# Fitting a minibinder to the helix and strands of SepF

The surface in question belongs to SepF, a cell division protein, here from Acholeplasmataceae. It consists of one face of a helix, the neighbouring strands and their connecting loops, and it mixes hydrophobic side chains with polar groups. An 87-residue minibinder covers it with three strands of its own.

Target sequence: MGFFSKSKQQTTRELPNYQKESITNSFERIIFEHITTDEDEYIMTLAQELLSGNPLVLNFEEQSPDSANKIMAFLSGVIFAVEGQIVQISQKVFLFAREQDFKDGTLKQFIDEYKE

Starting binder: DDEEGSYSIKIFRFERKGKIIFAIIFILVDADGNDYMQFHQVTPNNLKDAFEELKEMAEEYADEDLKEEVKEELEELLEEVLEELEQ

All structures and binding outcomes here are computer predictions, not measurements. Each step mutates the binder and compares the result with the parent sequence, meaning the best design up to that point.

## Step 1: F14Q+Q41K

Q: What happens with F14Q in the first strand and Q41K in the third?

A: The pair is predicted to bind much more weakly, and the parent stays. Binder F14 originally rests on target S76, G77 and F80, while binder Q41 hydrogen-bonds to the backbone of target I86. The mutant has no reliable placement, so its contacts are unknown. Losing an aromatic cover or adding a charge beside the target strand could each be costly.

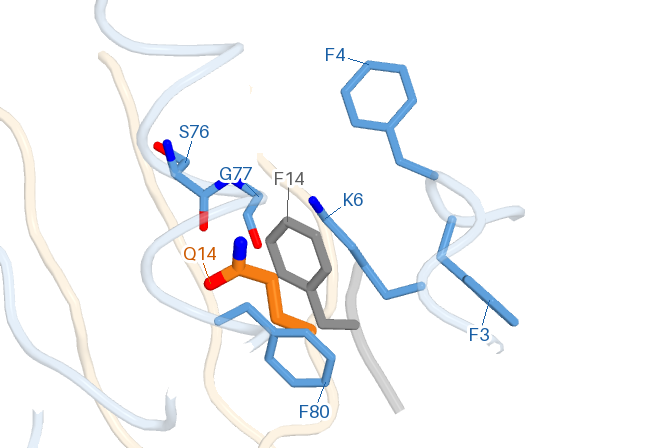
F14Q laid onto the earlier design's pose near target S76, G77 and F80, with the old side chain gray, the new one orange and target residues blue. Only one of the repeated predictions is pictured each time, with dashes for its possible hydrogen bonds; some don't hold up in repeat predictions, and the text doesn't count them.

## Step 2: S8Y

Q: How does S8Y, in the first strand, fare?

A: Predicted binding is weaker, so serine remains. Binder S8 hydrogen-bonds to N69 on the target helix, whereas the tyrosine version cannot be positioned with confidence. A ring may be too bulky to reproduce that short polar contact.

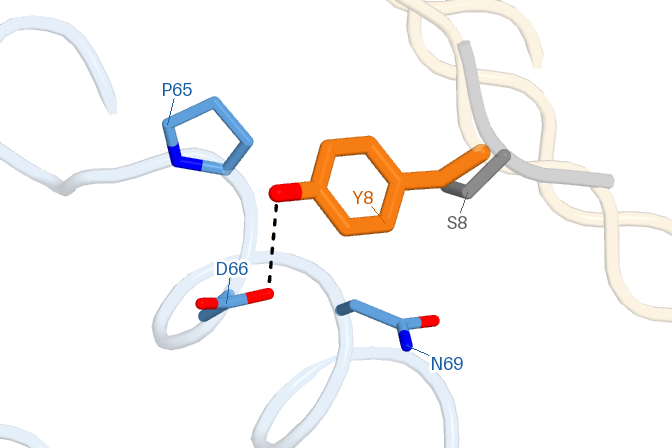
S8Y beside target P65, D66 and N69.

## Step 3: I25Q

Q: What does I25Q do in the second strand?

A: It is predicted to bind about as tightly as the parent, which is retained. Binder I25 lies against target M72 and A73. Glutamine still touches M72 and adds hydrogen bonds to target N69 and to the backbone of N69 and A73. Binder F39 also gains a backbone bond to target Q88. The new bonds may only repay the cost of taking a polar group out of water.

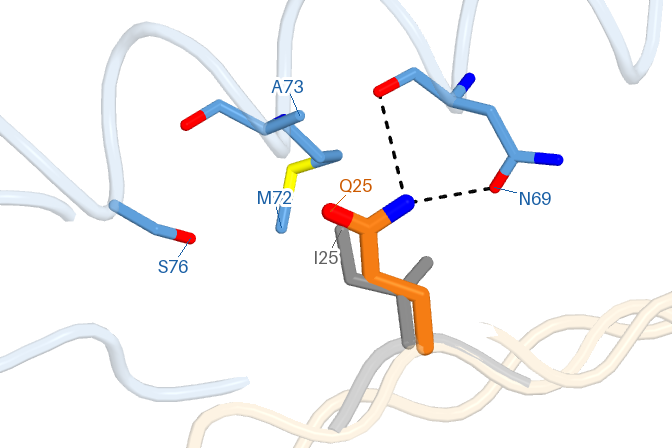
I25Q among target N69, M72, A73 and S76.

## Step 4: Q41R

Q: What comes of Q41R in the third strand?

A: This variant is predicted to bind far more weakly and is dropped. Binder Q41 bonds to the backbone of target I86, but with arginine no dependable complex emerges. Glutamine's neutral amide can both donate and accept hydrogen bonds, which probably suits an exposed backbone better than a long, charged donor does.

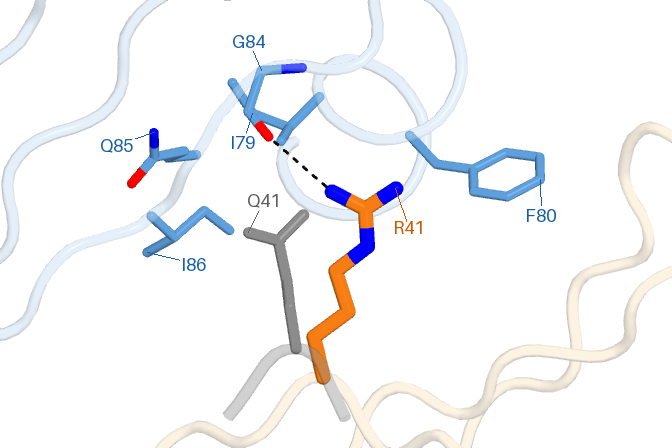
Q41R near target I79, F80, G84, Q85 and I86.

## Step 5: F12Y+F39V+K71L

Q: What about F12Y and F39V in the strands, plus K71L in the second helix?

A: The trio is predicted to bind more tightly and becomes the parent. Binder Y12 sits on target A73, as phenylalanine did. Binder V39 keeps target M72 and F94 but gives up S76 and I86, and binder M37 now reaches M72. Neither residue at binder position 71 makes a lasting target contact. A smaller side chain at 39 may let the sheet settle, though no one mutation can take the credit.

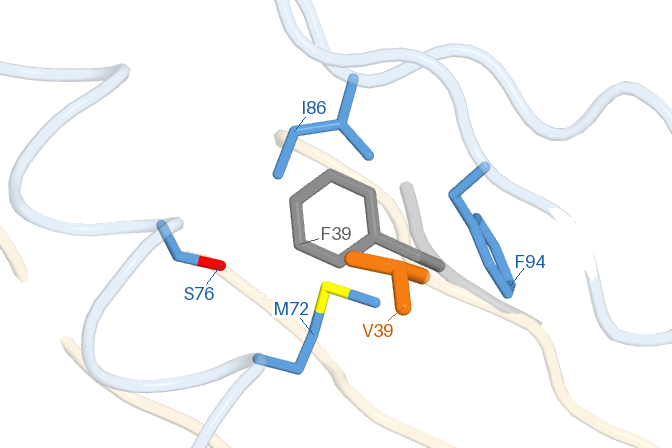
F39V facing target M72, S76, I86 and F94.

## Step 6: Q38L

Q: How does Q38L, in the third strand, compare?

A: The mutant is expected to bind more weakly, so it is set aside. Both side chains only graze target Q88. Elsewhere, binder Q41 loses a hydrogen bond that the parent makes to the backbone of target G84, suggesting an indirect effect along the strand.

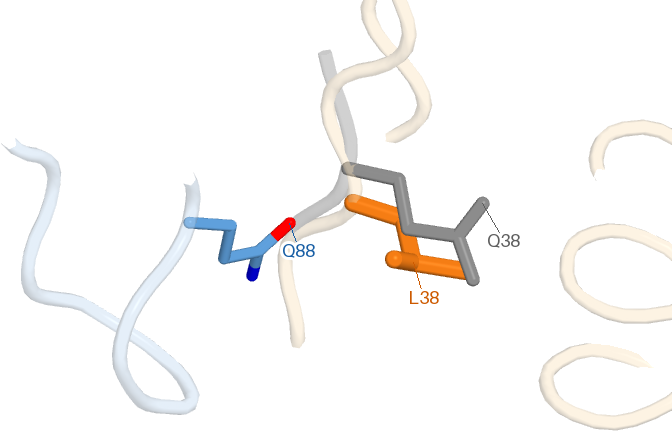
Q38L next to target Q88.

## Step 7: A23V

Q: What is the effect of A23V in the second strand?

A: Tighter binding is predicted, and V23 is carried forward. Alanine hardly reaches target S76, while valine sits against it. Binder M37 gains a backbone bond to target Q91 and binder V39 meets target I86, although binder F14 leaves S76. Valine favors strands and seems to fill a small gap over the target helix.

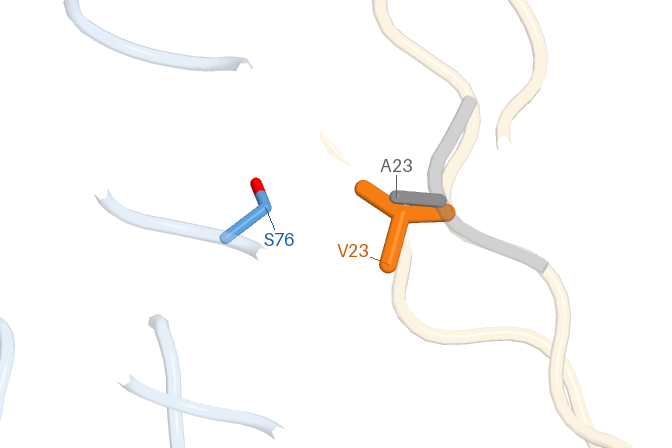
A23V beside target S76.

## Step 8: S8H

Q: Where does S8H, in the first strand, leave the design?

A: It is predicted to bind more weakly, and the parent stands. Histidine trades serine's hydrogen bond to target N69 for contact with target P65. Binder F14 regains target S76, but binder M37 loses its backbone bond to target Q91. As with tyrosine, a ring seems a poor substitute for the small hydroxyl side chain.

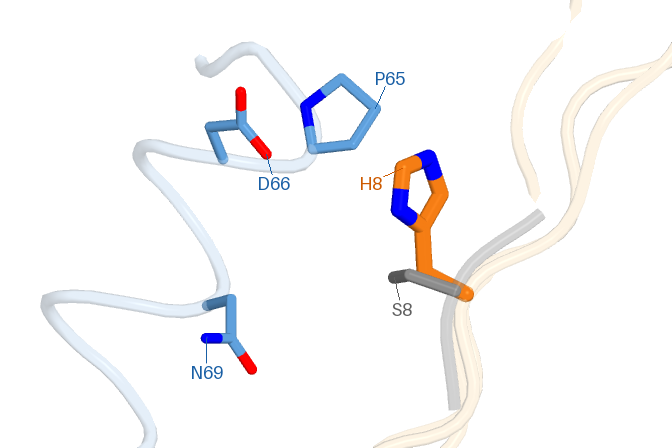
S8H near target P65, D66 and N69.

## Step 9: K10N

Q: What follows from K10N in the first strand?

A: The design is predicted to bind more tightly, making it the new parent. Binder K10 simply leans on target N69, whereas asparagine hydrogen-bonds to it. A short amide plausibly matches the target's amide better than a flexible, charged chain.

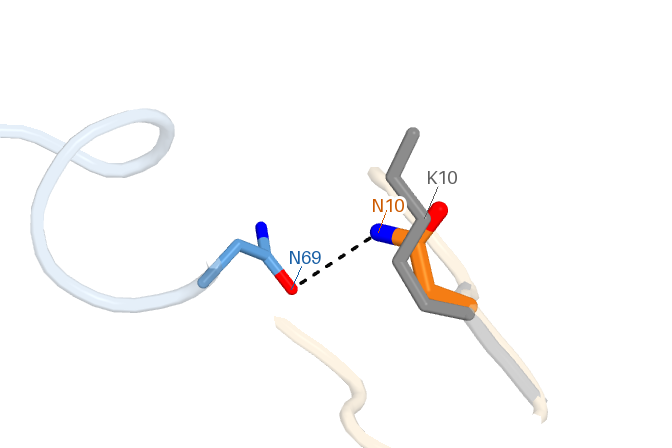
K10N opposite target N69.

## Step 10: V39H

Q: How does V39H play out in the third strand?

A: Modelled binding weakens, so valine stays. Histidine keeps target M72 and I86 and hydrogen-bonds to S76, but loses F94. Binder N10 and Y12 gain contacts with target N69, while binder S8 loses its bond to it. Binder M37 leaves target M72, and binder Q41 loses its bond to target G84. A polar ring probably sits awkwardly in this hydrophobic patch.

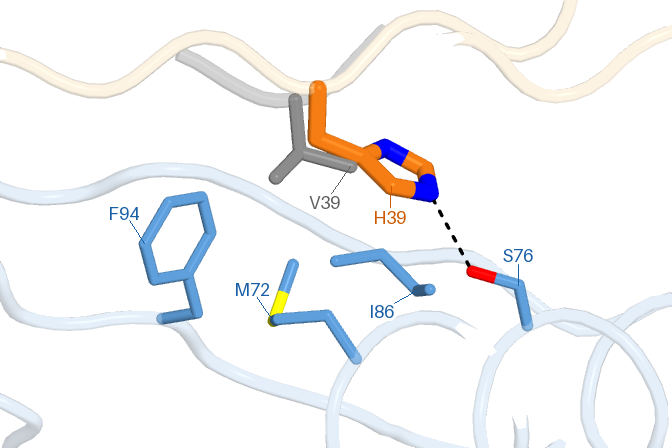
V39H among target M72, S76, I86 and F94.

## Step 11: E15R+V23L+M37F

Q: What do E15R, V23L and M37F, one in each strand, do together?

A: They are predicted to bind much more weakly, and none is kept. Binder R15 skims target F80 as glutamate did, and binder L23 stays on target S76. Binder F37 retains methionine's packing and adds target F60, but loses the backbone bond to target Q91. Binder I27 picks up target N69, while binder Q41 comes off target Q85. Extra bulk may disturb the fit, but this step cannot apportion the blame.

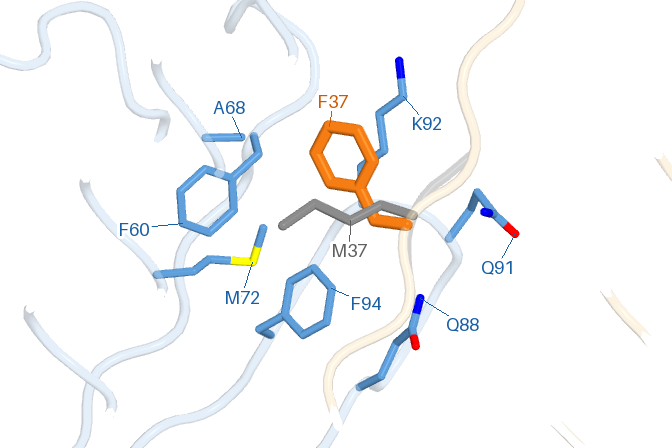
M37F with target F60, A68, M72, Q88, Q91, K92 and F94.

## Step 12: E15N

Q: What does E15N change in the first strand?

A: Predicted binding becomes far weaker, and glutamate is retained. Binder E15 only brushes target F80, and asparagine has no consistent target contact. The contacts do not explain so large a drop.

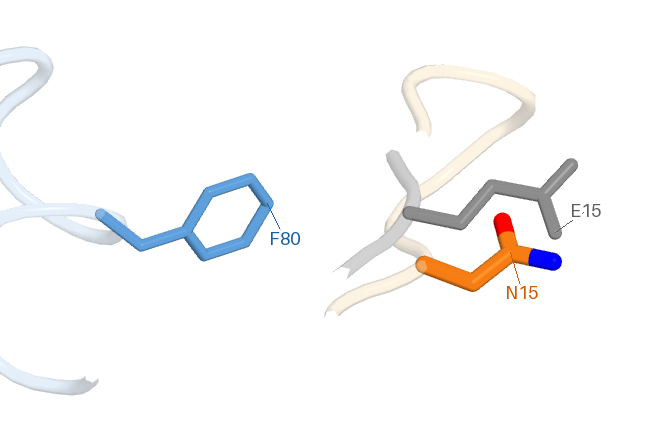
E15N near target F80.

## Step 13: L54A+M57F

Q: What happens when the first helix takes L54A+M57F?

A: This version is predicted to bind more tightly and takes over as parent. Binder position 54 has no persistent target contact either way, and position 57 stays at the fringe of target Q91. Elsewhere, binder K19 gains a salt bridge to target E83 and binder V39 a backbone bond to target Q88. Binder M37, V39 and Q41 lose packing against target M72, I86 and Q85, respectively. Repacking within the binder may reposition its sheet, but the two mutations cannot be separated.

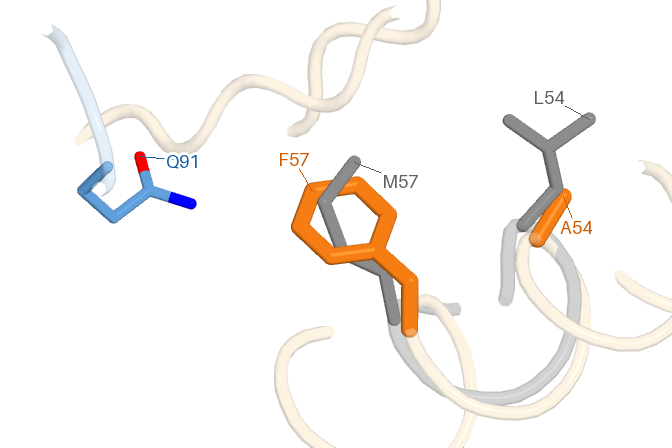
M57F and L54A, shown with target Q91.

## Step 14: I27V+Y36L+Q41L

Q: How do I27V in the second strand and Y36L+Q41L in the third fare?

A: The combination is predicted to bind far more weakly and is discarded. In the parent, binder I27 covers target P65, binder Y36 lies on target Q91, and binder Q41 bonds to the backbone of target G84 and I86. The mutant's position is too uncertain to read contacts from. Leucine's side chain cannot hydrogen-bond, making Q41L a suspect, though the other mutations may contribute.

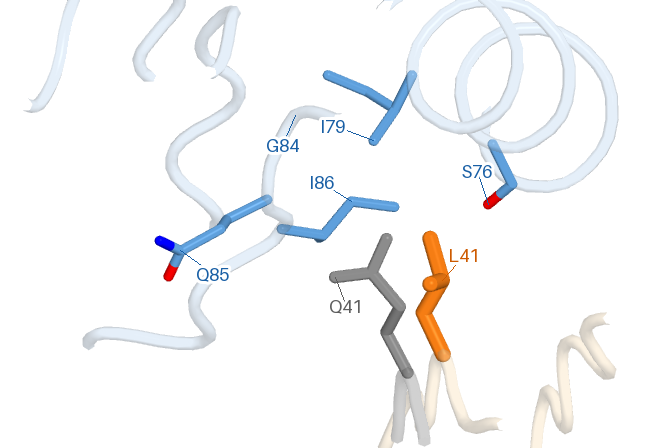
Q41L near target S76, I79, G84, Q85 and I86.

## Step 15: Q38L+T43K+L66I

Q: What results from Q38L with T43K in a loop and L66I in the second helix?

A: Predicted binding is essentially unchanged, and so the parent stays. Binder position 38 still only grazes target Q88, and positions 43 and 66 have no regular target contact before or after. The earlier cost of Q38L may depend on the parent, or its companions may offset it.

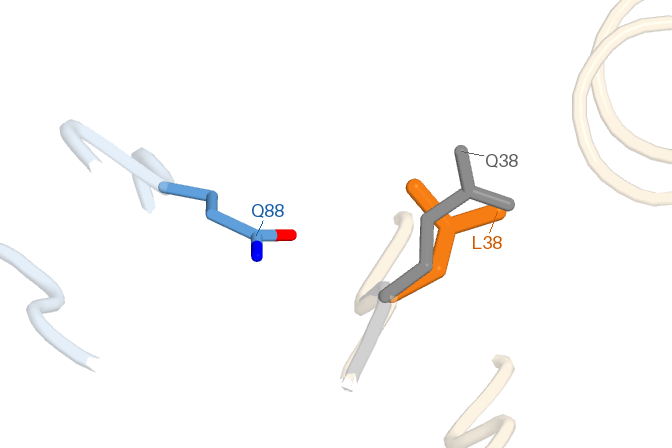
Q38L alongside target Q88.

## Step 16: V23L

Q: What does V23L do alone in the second strand?

A: It is predicted to bind much more weakly, so valine remains. Leucine still contacts target S76, but binder N10 loses its hydrogen bond to target N69. With alanine apparently too short, leucine may be long enough to push the sheet off its seat. That could also account for some of the drop in step 11.

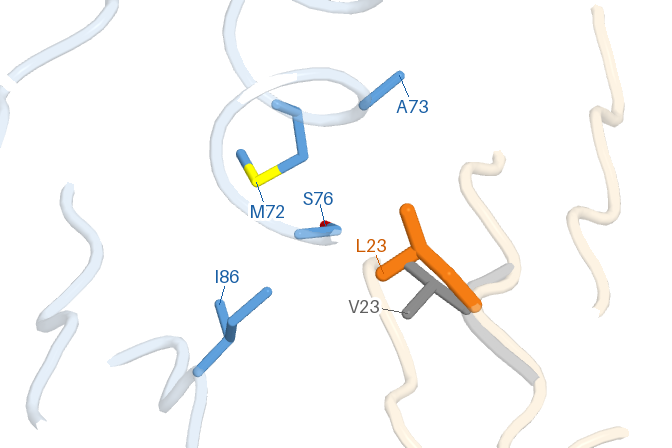
V23L near target M72, A73, S76 and I86.

## The final design

The best design comes from step 13. It carries K10N+F12Y+A23V+F39V+L54A+M57F+K71L and is predicted to bind much more tightly than the start, with a confidently modelled interface.

Final binder: DDEEGSYSINIYRFERKGKIIFVIIFILVDADGNDYMQVHQVTPNNLKDAFEEAKEFAEEYADEDLKEEVLEELEELLEEVLEELEQ

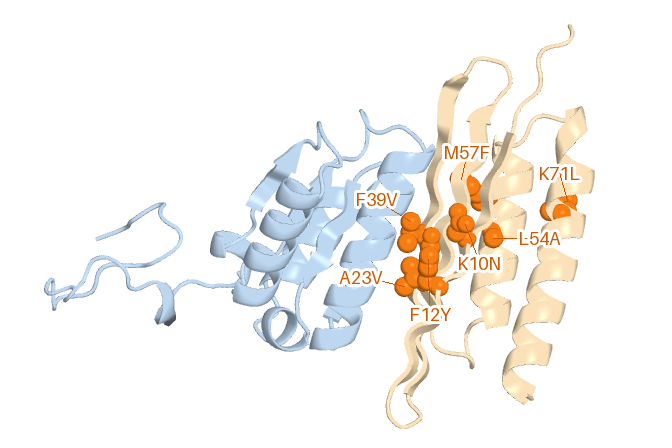
The final complex, with the target pale blue, the binder pale orange and the side chains that differ from the start as orange spheres.

## What this target wants

Along the target helix, the predictions favor hydrogen-bonding partners for N69, supplied by binder N10 and Y12, and hydrophobic cover elsewhere. Binder I27 meets target P65, and binder I25 meets M72 and A73, although glutamine does about as well at 25. Valine is the preferred size at binder position 23, over target S76. Binder F14, R16 and I21 gather around target F80.

Along the target strands, the favored design places binder M37 and V39 against target F94, with backbone bonds to Q88 and Q91. Binder Q41 offers a neutral amide to the backbone of target G84 and I86. At the margins, binder Y36 rests on target Q91, and binder K19 and D35 pair with target E83 and K92.

The predictions argue against rings at binder position 8, leucine at 23, histidine at 39 and arginine at 41. Every variant that replaces binder Q41 or E15 is predicted to bind much more weakly, even though E15 hardly meets the target. Overall, they favor side chains of the right size and polarity over added bulk.